The target is a response regulator from Azospirillum.

Target sequence: MERAVPPSVHIIIAEDEALAVMALQEALERAGYRVTVTHNGLRALDAERHDPADVLLTDLCMPQLGGAELIRQIRARRPGLPVVVMTGSPPPGGKDELQAQDPGQMEILIKPLDPANVVRTITTILTISS

Starting minibinder: SEEERRLVREAYRLKREIVREGKKVKEENRRARGKMSEKDLKEVEEIVRKLGNRVEELDDEIENPALREAIIRELYEPLREFRELLEIIRRARQ

Here is the predicted structure of the unmutated complex.
């Protein structure tokens, strides 16, 4: 007789700065989340296709595919996917510019980030979205 | 390991502090129209010196070569940029 093991909540990080990625991954894993790290938008799209995310945590400025286009493409496949945006400078239209009428939760965090604040934001967004 | 996790947390906290202090100095210099007082500049120079010492201490604590390489560029680059900012400000005052 086999007990069901609940799956860990899956976070995909799209961030090209190595130290930030390491700090965020460490904090999220310590909080009990399963984390997949990617360093550009194209890799994040591939990772999400193979292992669906419960939350996308993404920078806006990345090589290859930027965060705004990543959000647009991921939500075309996953309407309502919760997104946490990390940026040094929010877009002029705020989160409305990034939401494109998608019903999913979105939060924007201003760099440089406190990893504890990122964990709290993700925990809150998951609570609201459930 | 737990020690490596601690070093990552400290490194990222230090990077955030370097970036934050550099932004404060840039804003202070703009509000002073390039004429920050000598007292204020010496205070900022002491902050930069202390930050540089903390970066060197952290570098010395990191035993894992891959972790050291990942951290070094991320810390020394913004520190170098901060030092360059101070040089520009001092030159403009002469």
């Amino acid at each position: 007789m086999e007990r069901a093991v609940p799956p860990s909540v899956h976070i995909i990080i799209a961030e090209d700065e190595a130290l930030a990625v390491m700090a965020l991954q460490e904090a999220l894993e310590r909080a009990g989340y399963r984390v997949t790290v990617t360093h550009n938008g194209l890799r994040a799209l591939d990772a999400e296709r193979h292992d669906p995310a419960d939350v996308l945590l993404t920078d806006l400025c990345m090589p290859q595919l930027g965060g705004a286009e990543l959000i647009r493409q991921i939500r075309a496949r996953r309407p309502g996917l919760p997104v946490v945006v990390m940026t040094g400078s929010p877009p002029p239209g705020g989160k409305d510019e990034l939401q494109a009428q998608d019903p999913g939760q979105m939060e924007i965090l201003i760099k440089p980030l406190d990893p504890a604040n990122v964990v709290r934001t993700i925990t809150t967004i998951l609570t609201i979205s459930s | 390991s737990e020690e490596e996790r601690r070093l990552v947390r400290e490194a990222y906290r230090l990077k955030r502090e370097i970036v934050r202090e550099g932004k404060k100095v840039k804003e202070e210099n703009r509000r002073a129209r390039g004429k920050m007082s000598e007292k204020d500049l010496k205070e900022v120079e002491e902050i930069v010196r202390k930050l540089g010492n903390r970066v060197e201490e952290l570098d010395d604590e990191i035993e894992n070569p891959a972790l050291r390489e990942a951290i070094i560029r991320e810390l020394y680059e913004p520190l170098r940029e901060f030092r360059e900012l101070l040089e520009i400000i001092r030159r403009a005052r002469q």

Every structure and every effect on binding here is a computational prediction, not a measurement.

## Mutant 1: Tyr12Phe

Does swapping the binder's Tyr12 for Phe make it stick better to the target?

Result: No, predicted binding is worse than for the starting design, our reference. Tyr12, on the binder's first helix, lies against target Leu19, Ala20, Ala23, Leu113 and Pro115 and hydrogen bonds to the Leu113 backbone. Phenylalanine lacks the hydroxyl, which may explain why the mutant cannot be placed reliably.

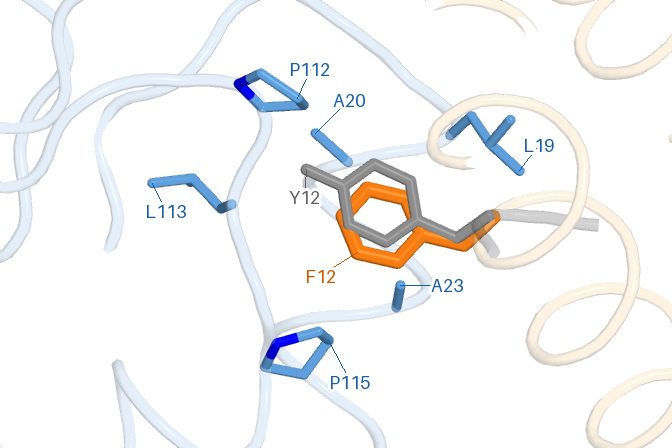
Tyr12Phe near target Leu19 and Leu113, with the old side chain gray, the new one orange and target residues blue. These views use one predicted model apiece and draw its polar contacts as dashes; the text goes by what most predictions agree on, which may be fewer bonds.

## Mutant 2: Tyr12Glu

Does Tyr12Glu cost us anything in binding?

Result: Yes, predicted binding falls, and no dependable complex emerges. A charged carboxylate is probably a poor substitute for a ring in this nonpolar patch.

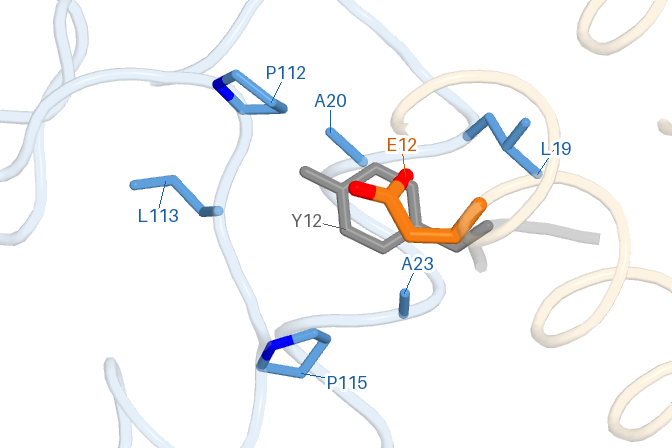
Tyr12Glu beside target Leu19, Ala23 and Leu113.

## Mutant 3: Tyr12Trp

How would Tyr12Trp change engagement with the target?

Result: It weakens modelled engagement, leaving the binder's placement uncertain. Tryptophan is aromatic too, but its larger ring may not reproduce tyrosine's fit or hydrogen bond.

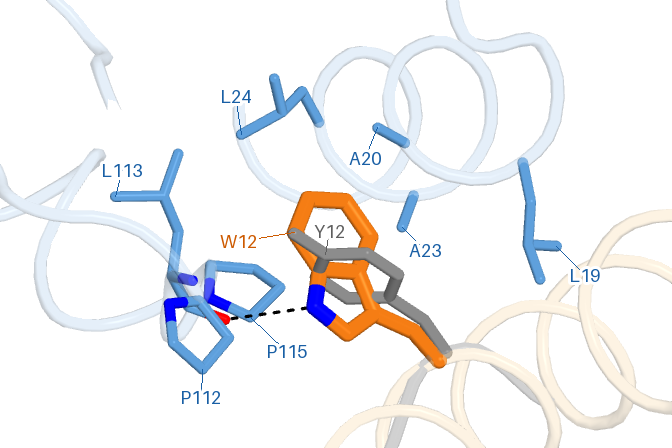
Tyr12Trp among target Leu19, Leu24 and Leu113.

## Mutant 4: Arg16Lys

Would Arg16Lys bind less well than the reference?

Result: Yes, it is predicted to bind less well. One turn beyond Tyr12, binder Arg16 rests along target loop residues Pro112, Leu113 and Asp114 and hydrogen bonds to the Leu113 backbone. Lysine yields no trustworthy arrangement, suggesting that positive charge alone is not enough.

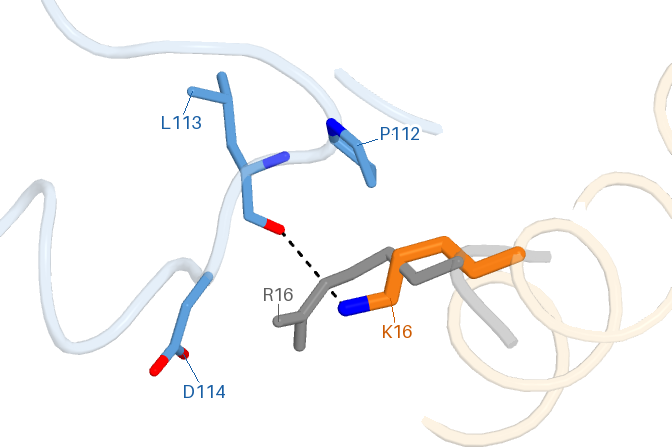
Arg16Lys beside target Pro112, Leu113 and Asp114.

## Mutant 5: Arg9Leu + Tyr12Trp

Does Arg9Leu + Tyr12Trp improve the binder's hold?

Result: No, computed binding worsens, with no clear docking position. Binder Arg9 forms a salt bridge with target Glu26 but sits near the like-charged target Arg30. Leucine removes the charge behind both effects, though its role is unclear because Tyr12Trp is already unfavorable alone.

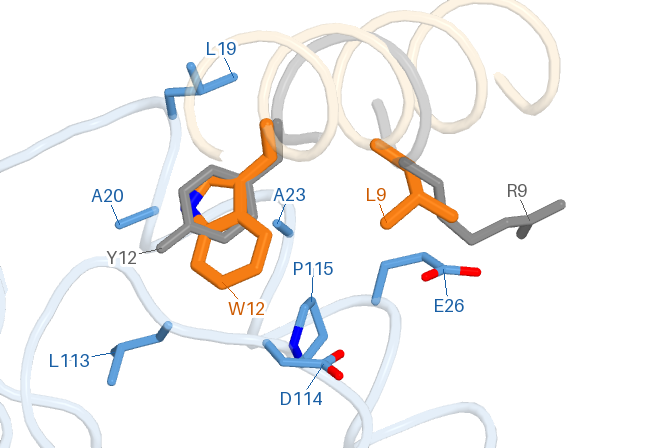
Arg9Leu + Tyr12Trp with target Leu19, Glu26 and Leu113.

## Mutant 6: Arg5Ile

Is there a binding cost to Arg5Ile?

Result: Yes, expected binding drops, and the complex becomes uncertain. Arg5, early in the binder's first helix, leans against target Glu26. That acidic neighbor plausibly suits a long, positive side chain better than a branched, nonpolar one.

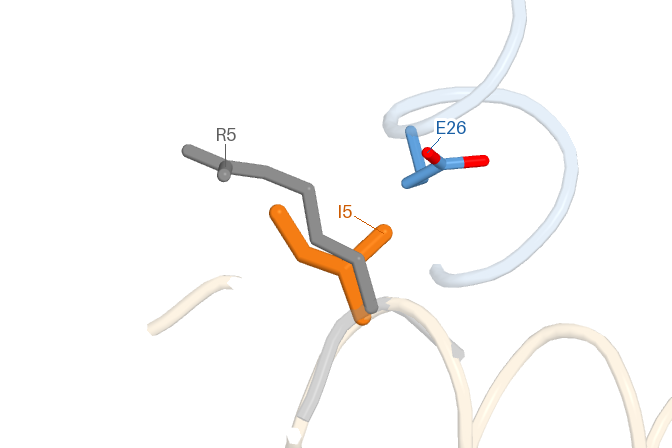
Arg5Ile near target Glu26, overlaid on the reference pose.

## Mutant 7: Tyr12Met + Arg16Lys

What does Tyr12Met + Arg16Lys do to engagement?

Result: It weakens predicted engagement and gives no reliable placement. Both binder residues that hydrogen bond to the target's Leu113 backbone are replaced. Arg16Lys is unfavorable alone, so methionine's share cannot be separated.

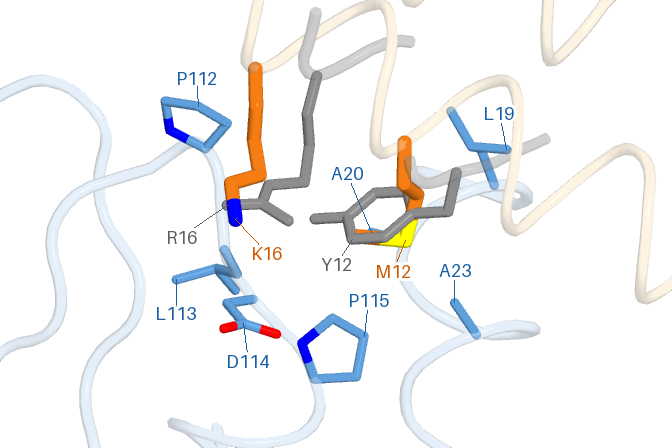
Tyr12Met + Arg16Lys near target Leu19, Leu113 and Asp114.

## Mutant 8: Lys15Arg

Would Lys15Arg bind less well than the reference?

Result: No, it is expected to bind about as well, and the reference stays. Binder Lys15 makes a salt bridge with target Glu17 and touches target Leu19. Arginine might do likewise, but its placement is too uncertain to tell.

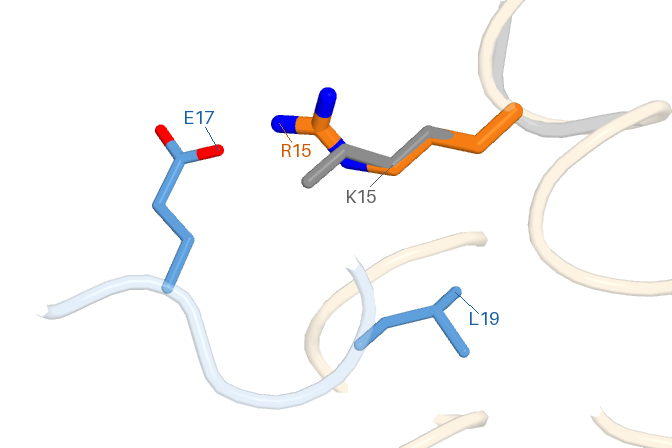
Lys15Arg beside target Glu17 and Leu19.

## Mutant 9: Ile47Glu + Glu74Phe + Arg83Leu

Does Ile47Glu + Glu74Phe + Arg83Leu make the binder stick better?

Result: No, predicted binding worsens, without a dependable complex. Glu74, on the binder's third helix, touches target Leu19 and hydrogen bonds to the target's Ala18 backbone, which a phenyl ring cannot do. Binder Ile47 and Arg83 have no consistent target contacts, but swapping them could affect the fold.

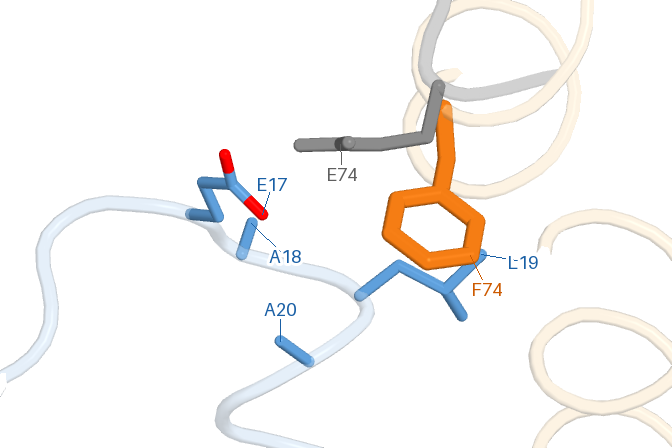
Glu74Phe near target Glu17, Ala18 and Leu19, overlaid on the reference pose.

## Mutant 10: Ala11Gly + Lys42Glu + Glu74Asp

Does Ala11Gly + Lys42Glu + Glu74Asp cost any binding?

Result: No, it gains predicted binding and becomes the reference. Binder Asp74 hydrogen bonds to the backbone of target Leu19 as well as Ala18, while Gly11 only grazes the Leu19 that alanine rested on. Position 42 still has no lasting contact. Elsewhere, binder Lys23 gains a hydrogen bond to the target's Lys111 backbone, and binder Leu75 meets target Leu19. Shorter side chains may let the helices settle closer, but no single swap can be credited.

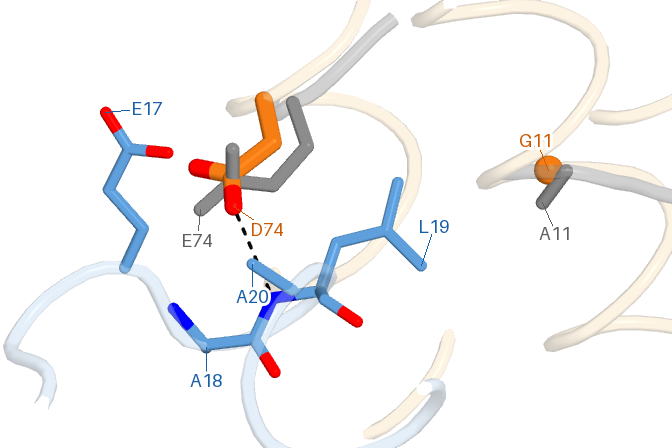
Ala11Gly + Glu74Asp beside target Glu17, Ala18 and Leu19.

## Mutant 11: Arg20Leu

How would Arg20Leu change engagement?

Result: It greatly strengthens modelled engagement, and this mutant becomes the reference. Arg20, on the binder's first helix, has no steady partner on the target, whereas leucine settles against target Pro112. Covering proline's nonpolar ring probably explains the gain.

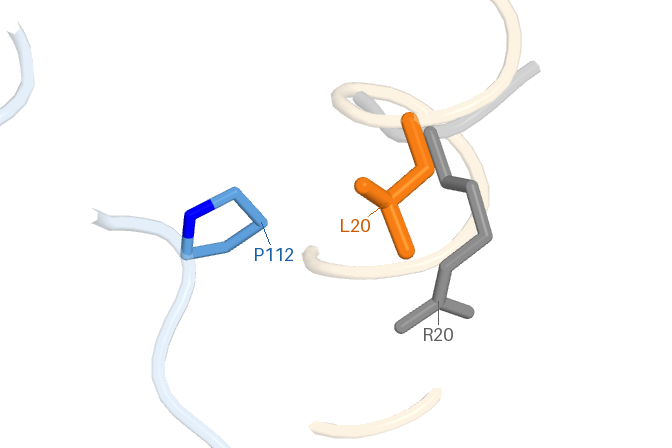
Arg20Leu beside target Pro112.

## Mutant 12: Glu42Lys

Would Glu42Lys bind less well than the reference?

Result: No, predicted binding is about equal, and the reference keeps Glu42. Neither residue at this second-helix position consistently reaches the target, suggesting that mutant 10 owes its gain to one or both of its other swaps.

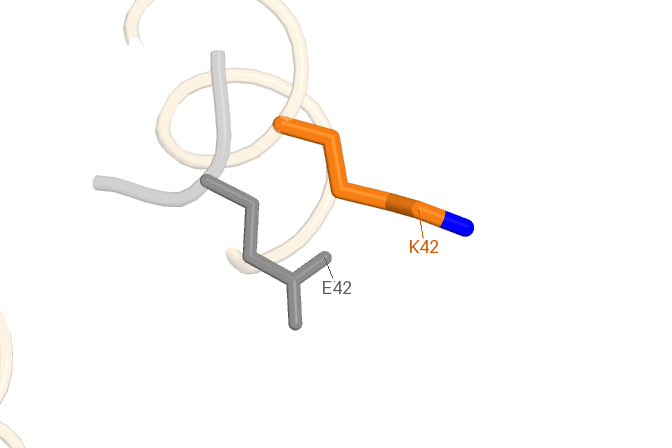
Glu42Lys, with no target residue close enough to draw.

## Mutant 13: Arg5Tyr + Arg16Leu

Does Arg5Tyr + Arg16Leu tighten the binder's hold?

Result: No, computed binding is far worse, and the binder has no convincing placement. The swaps remove the arginines facing target Glu26 and Asp114, and leucine's side chain cannot hydrogen bond to the target's Leu113 backbone. Either swap could contribute.

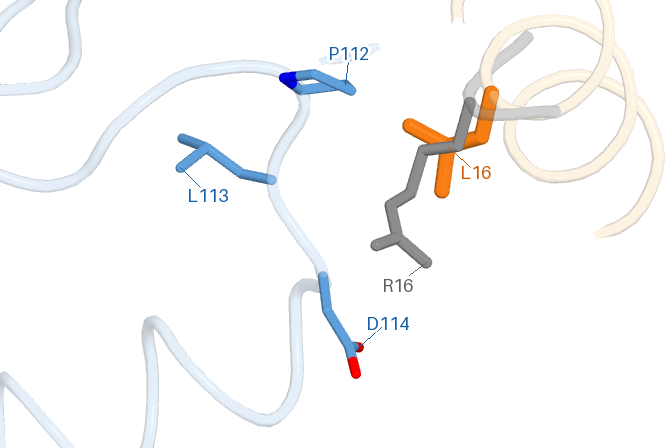
Arg16Leu near target Pro112, Leu113 and Asp114.

## Mutant 14: Val19Met + Leu20Met + Asp74Tyr

Do we give up any binding with Val19Met + Leu20Met + Asp74Tyr?

Result: Yes, predicted binding declines. Both methionines keep their predecessors' contact with target Pro112. Binder Tyr74 lies against target Glu17, Ala18 and Leu19 without aspartate's backbone hydrogen bonds, and binder Lys23 loses its bond to target Lys111. The added packing may not repay those losses.

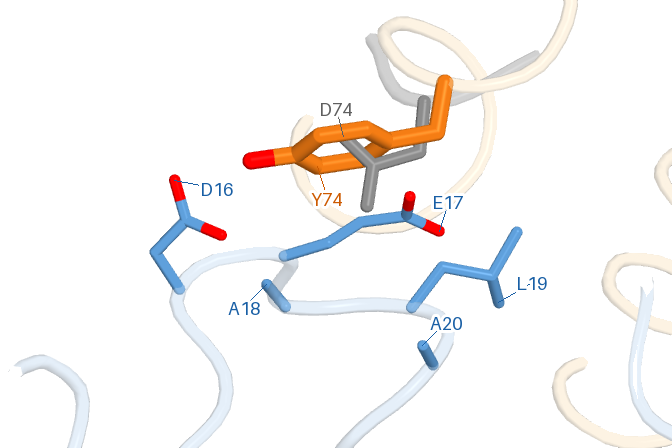
Asp74Tyr beside target Glu17, Ala18 and Leu19.

## Mutant 15: Leu20Glu + Ala70Leu

How does Leu20Glu + Ala70Leu affect engagement?

Result: It sharply weakens predicted engagement. Binder Glu20 still touches target Pro112, but brings charge to a nonpolar ring. On the third helix, Leu70 extends alanine's contact with target Met22 to Ala18 and Leu19, while binder Leu67 loses Met22. Charge, crowding or both may be responsible.

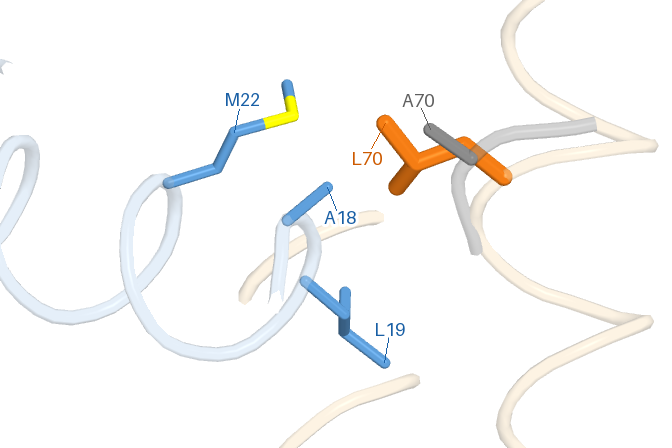
Ala70Leu against target Ala18, Leu19 and Met22.

## Mutant 16: Tyr12Phe + Leu20Arg

Would Tyr12Phe + Leu20Arg bind less well than the reference?

Result: Yes, far less well by prediction, with no reliable complex. This fits the single swaps: the binder loses the hydroxyl that likely bonds to target Leu113, along with the leucine covering target Pro112.

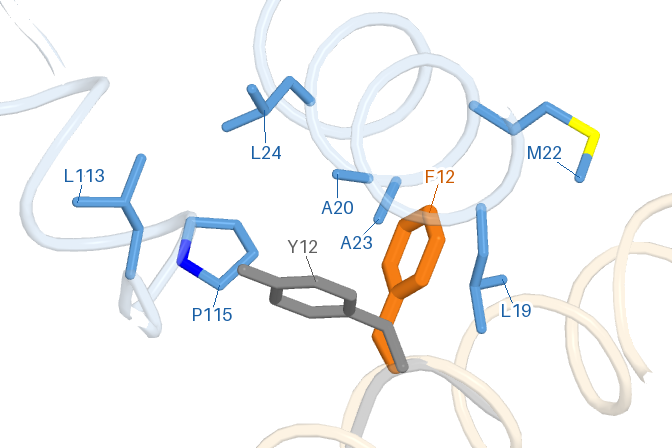
Tyr12Phe near target Leu19, Leu113 and Pro115, overlaid on the reference pose.

## Mutant 17: Arg16Ile + Ala70Met

Does Arg16Ile + Ala70Met help the binder stick?

Result: No, modelled binding is much worse. Binder Ile16 keeps target Pro112 but gives up Leu113 and Asp114, while Met70 reaches target Ala18 as well as Met22. Binder Tyr12 stops packing against target Leu113, and target Leu19 loses its contact with binder Lys15 and its hydrogen bond to Asp74. The pair seems to unsettle the wider interface.

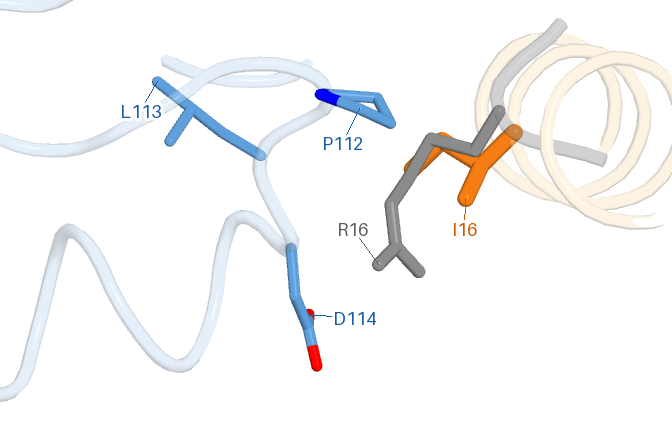
Arg16Ile beside target Pro112, Leu113 and Asp114.

## Mutant 18: Arg5Asn + Arg9Asn

Does Arg5Asn + Arg9Asn cost us anything?

Result: Yes, predicted binding falls steeply, and the docking position is unclear. Both binder arginines rest against target Glu26, with Arg9 forming a salt bridge. Short, neutral asparagines probably supply neither the reach nor the attraction.

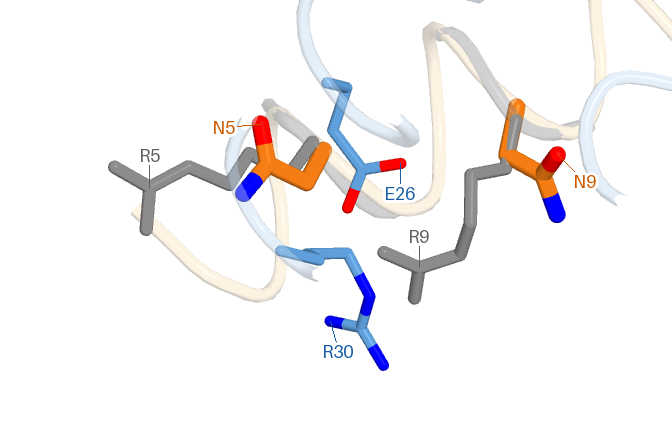
Arg5Asn + Arg9Asn near target Glu26 and Arg30, overlaid on the reference pose.

## Mutant 19: Lys15Tyr + Asp74Ser

How would Lys15Tyr + Asp74Ser change engagement?

Result: It strengthens predicted engagement, and both swaps are kept. Binder Tyr15 gives up the salt bridge to target Glu17 and only brushes target Leu19 and Pro112. Ser74 still touches that leucine but lacks aspartate's hydrogen bonds, while binder Arg16 gains one to the Pro112 backbone. Removing negative charge near target Glu17 may help, but the contacts do not fully explain the gain.

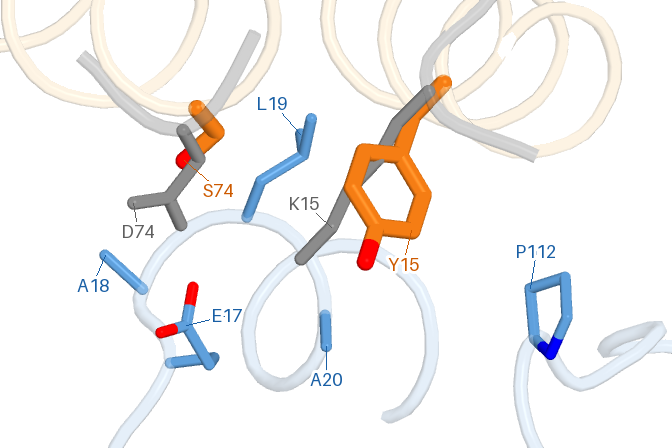
Lys15Tyr + Asp74Ser near target Glu17, Leu19 and Pro112.

## Which design comes out best?

Mutant 19 does, with far better predicted binding than the start. It carries Ala11Gly + Lys15Tyr + Arg20Leu + Lys42Glu + Glu74Ser, and its interface is modelled with confidence.

Final sequence: SEEERRLVREGYRLYREIVLEGKKVKEENRRARGKMSEKDLEEVEEIVRKLGNRVEELDDEIENPALREAIIRSLYEPLREFRELLEIIRRARQ

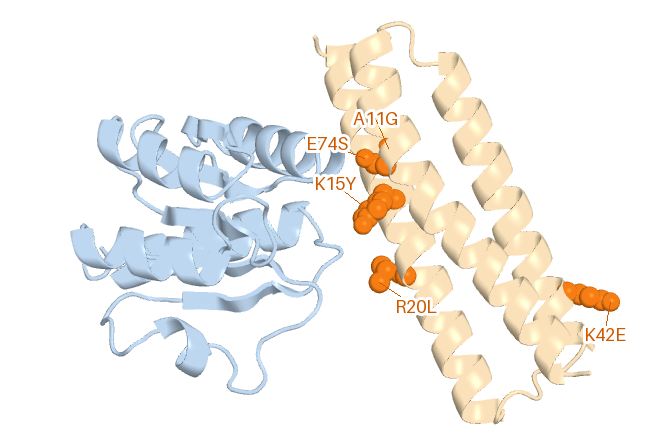
The final complex, with the target pale blue, the binder pale orange and side chains that differ from the start as orange spheres.

## What does this target want from a binder?

The predictions favor an interface carried mainly by the binder's first helix. Arg5 and Arg9 face target Glu26. Tyr12 covers a nonpolar patch and joins Arg16 in hydrogen bonding to the target's Leu113 backbone. Nonpolar Leu20, the clearest single gain, joins binder Val19 on target Pro112, while binder Lys23 reaches the target's Lys111 backbone. Binder Val8, Leu67 and Ala70 give target Met22 nonpolar neighbors.

Small polar residues, aspartate or serine, appear to suit binder position 74, though neither is tested alone. The salt bridge from binder position 15 is dispensable, at least alongside Ser74, and position 42 accepts either charge.

The predictions argue against replacing the binder's Tyr12 or Arg16, even with close relatives, removing the arginines at 5 and 9, or putting charge at 20. Bulky residues at 70 and 74 also look unfavorable, although that evidence comes only from combined swaps.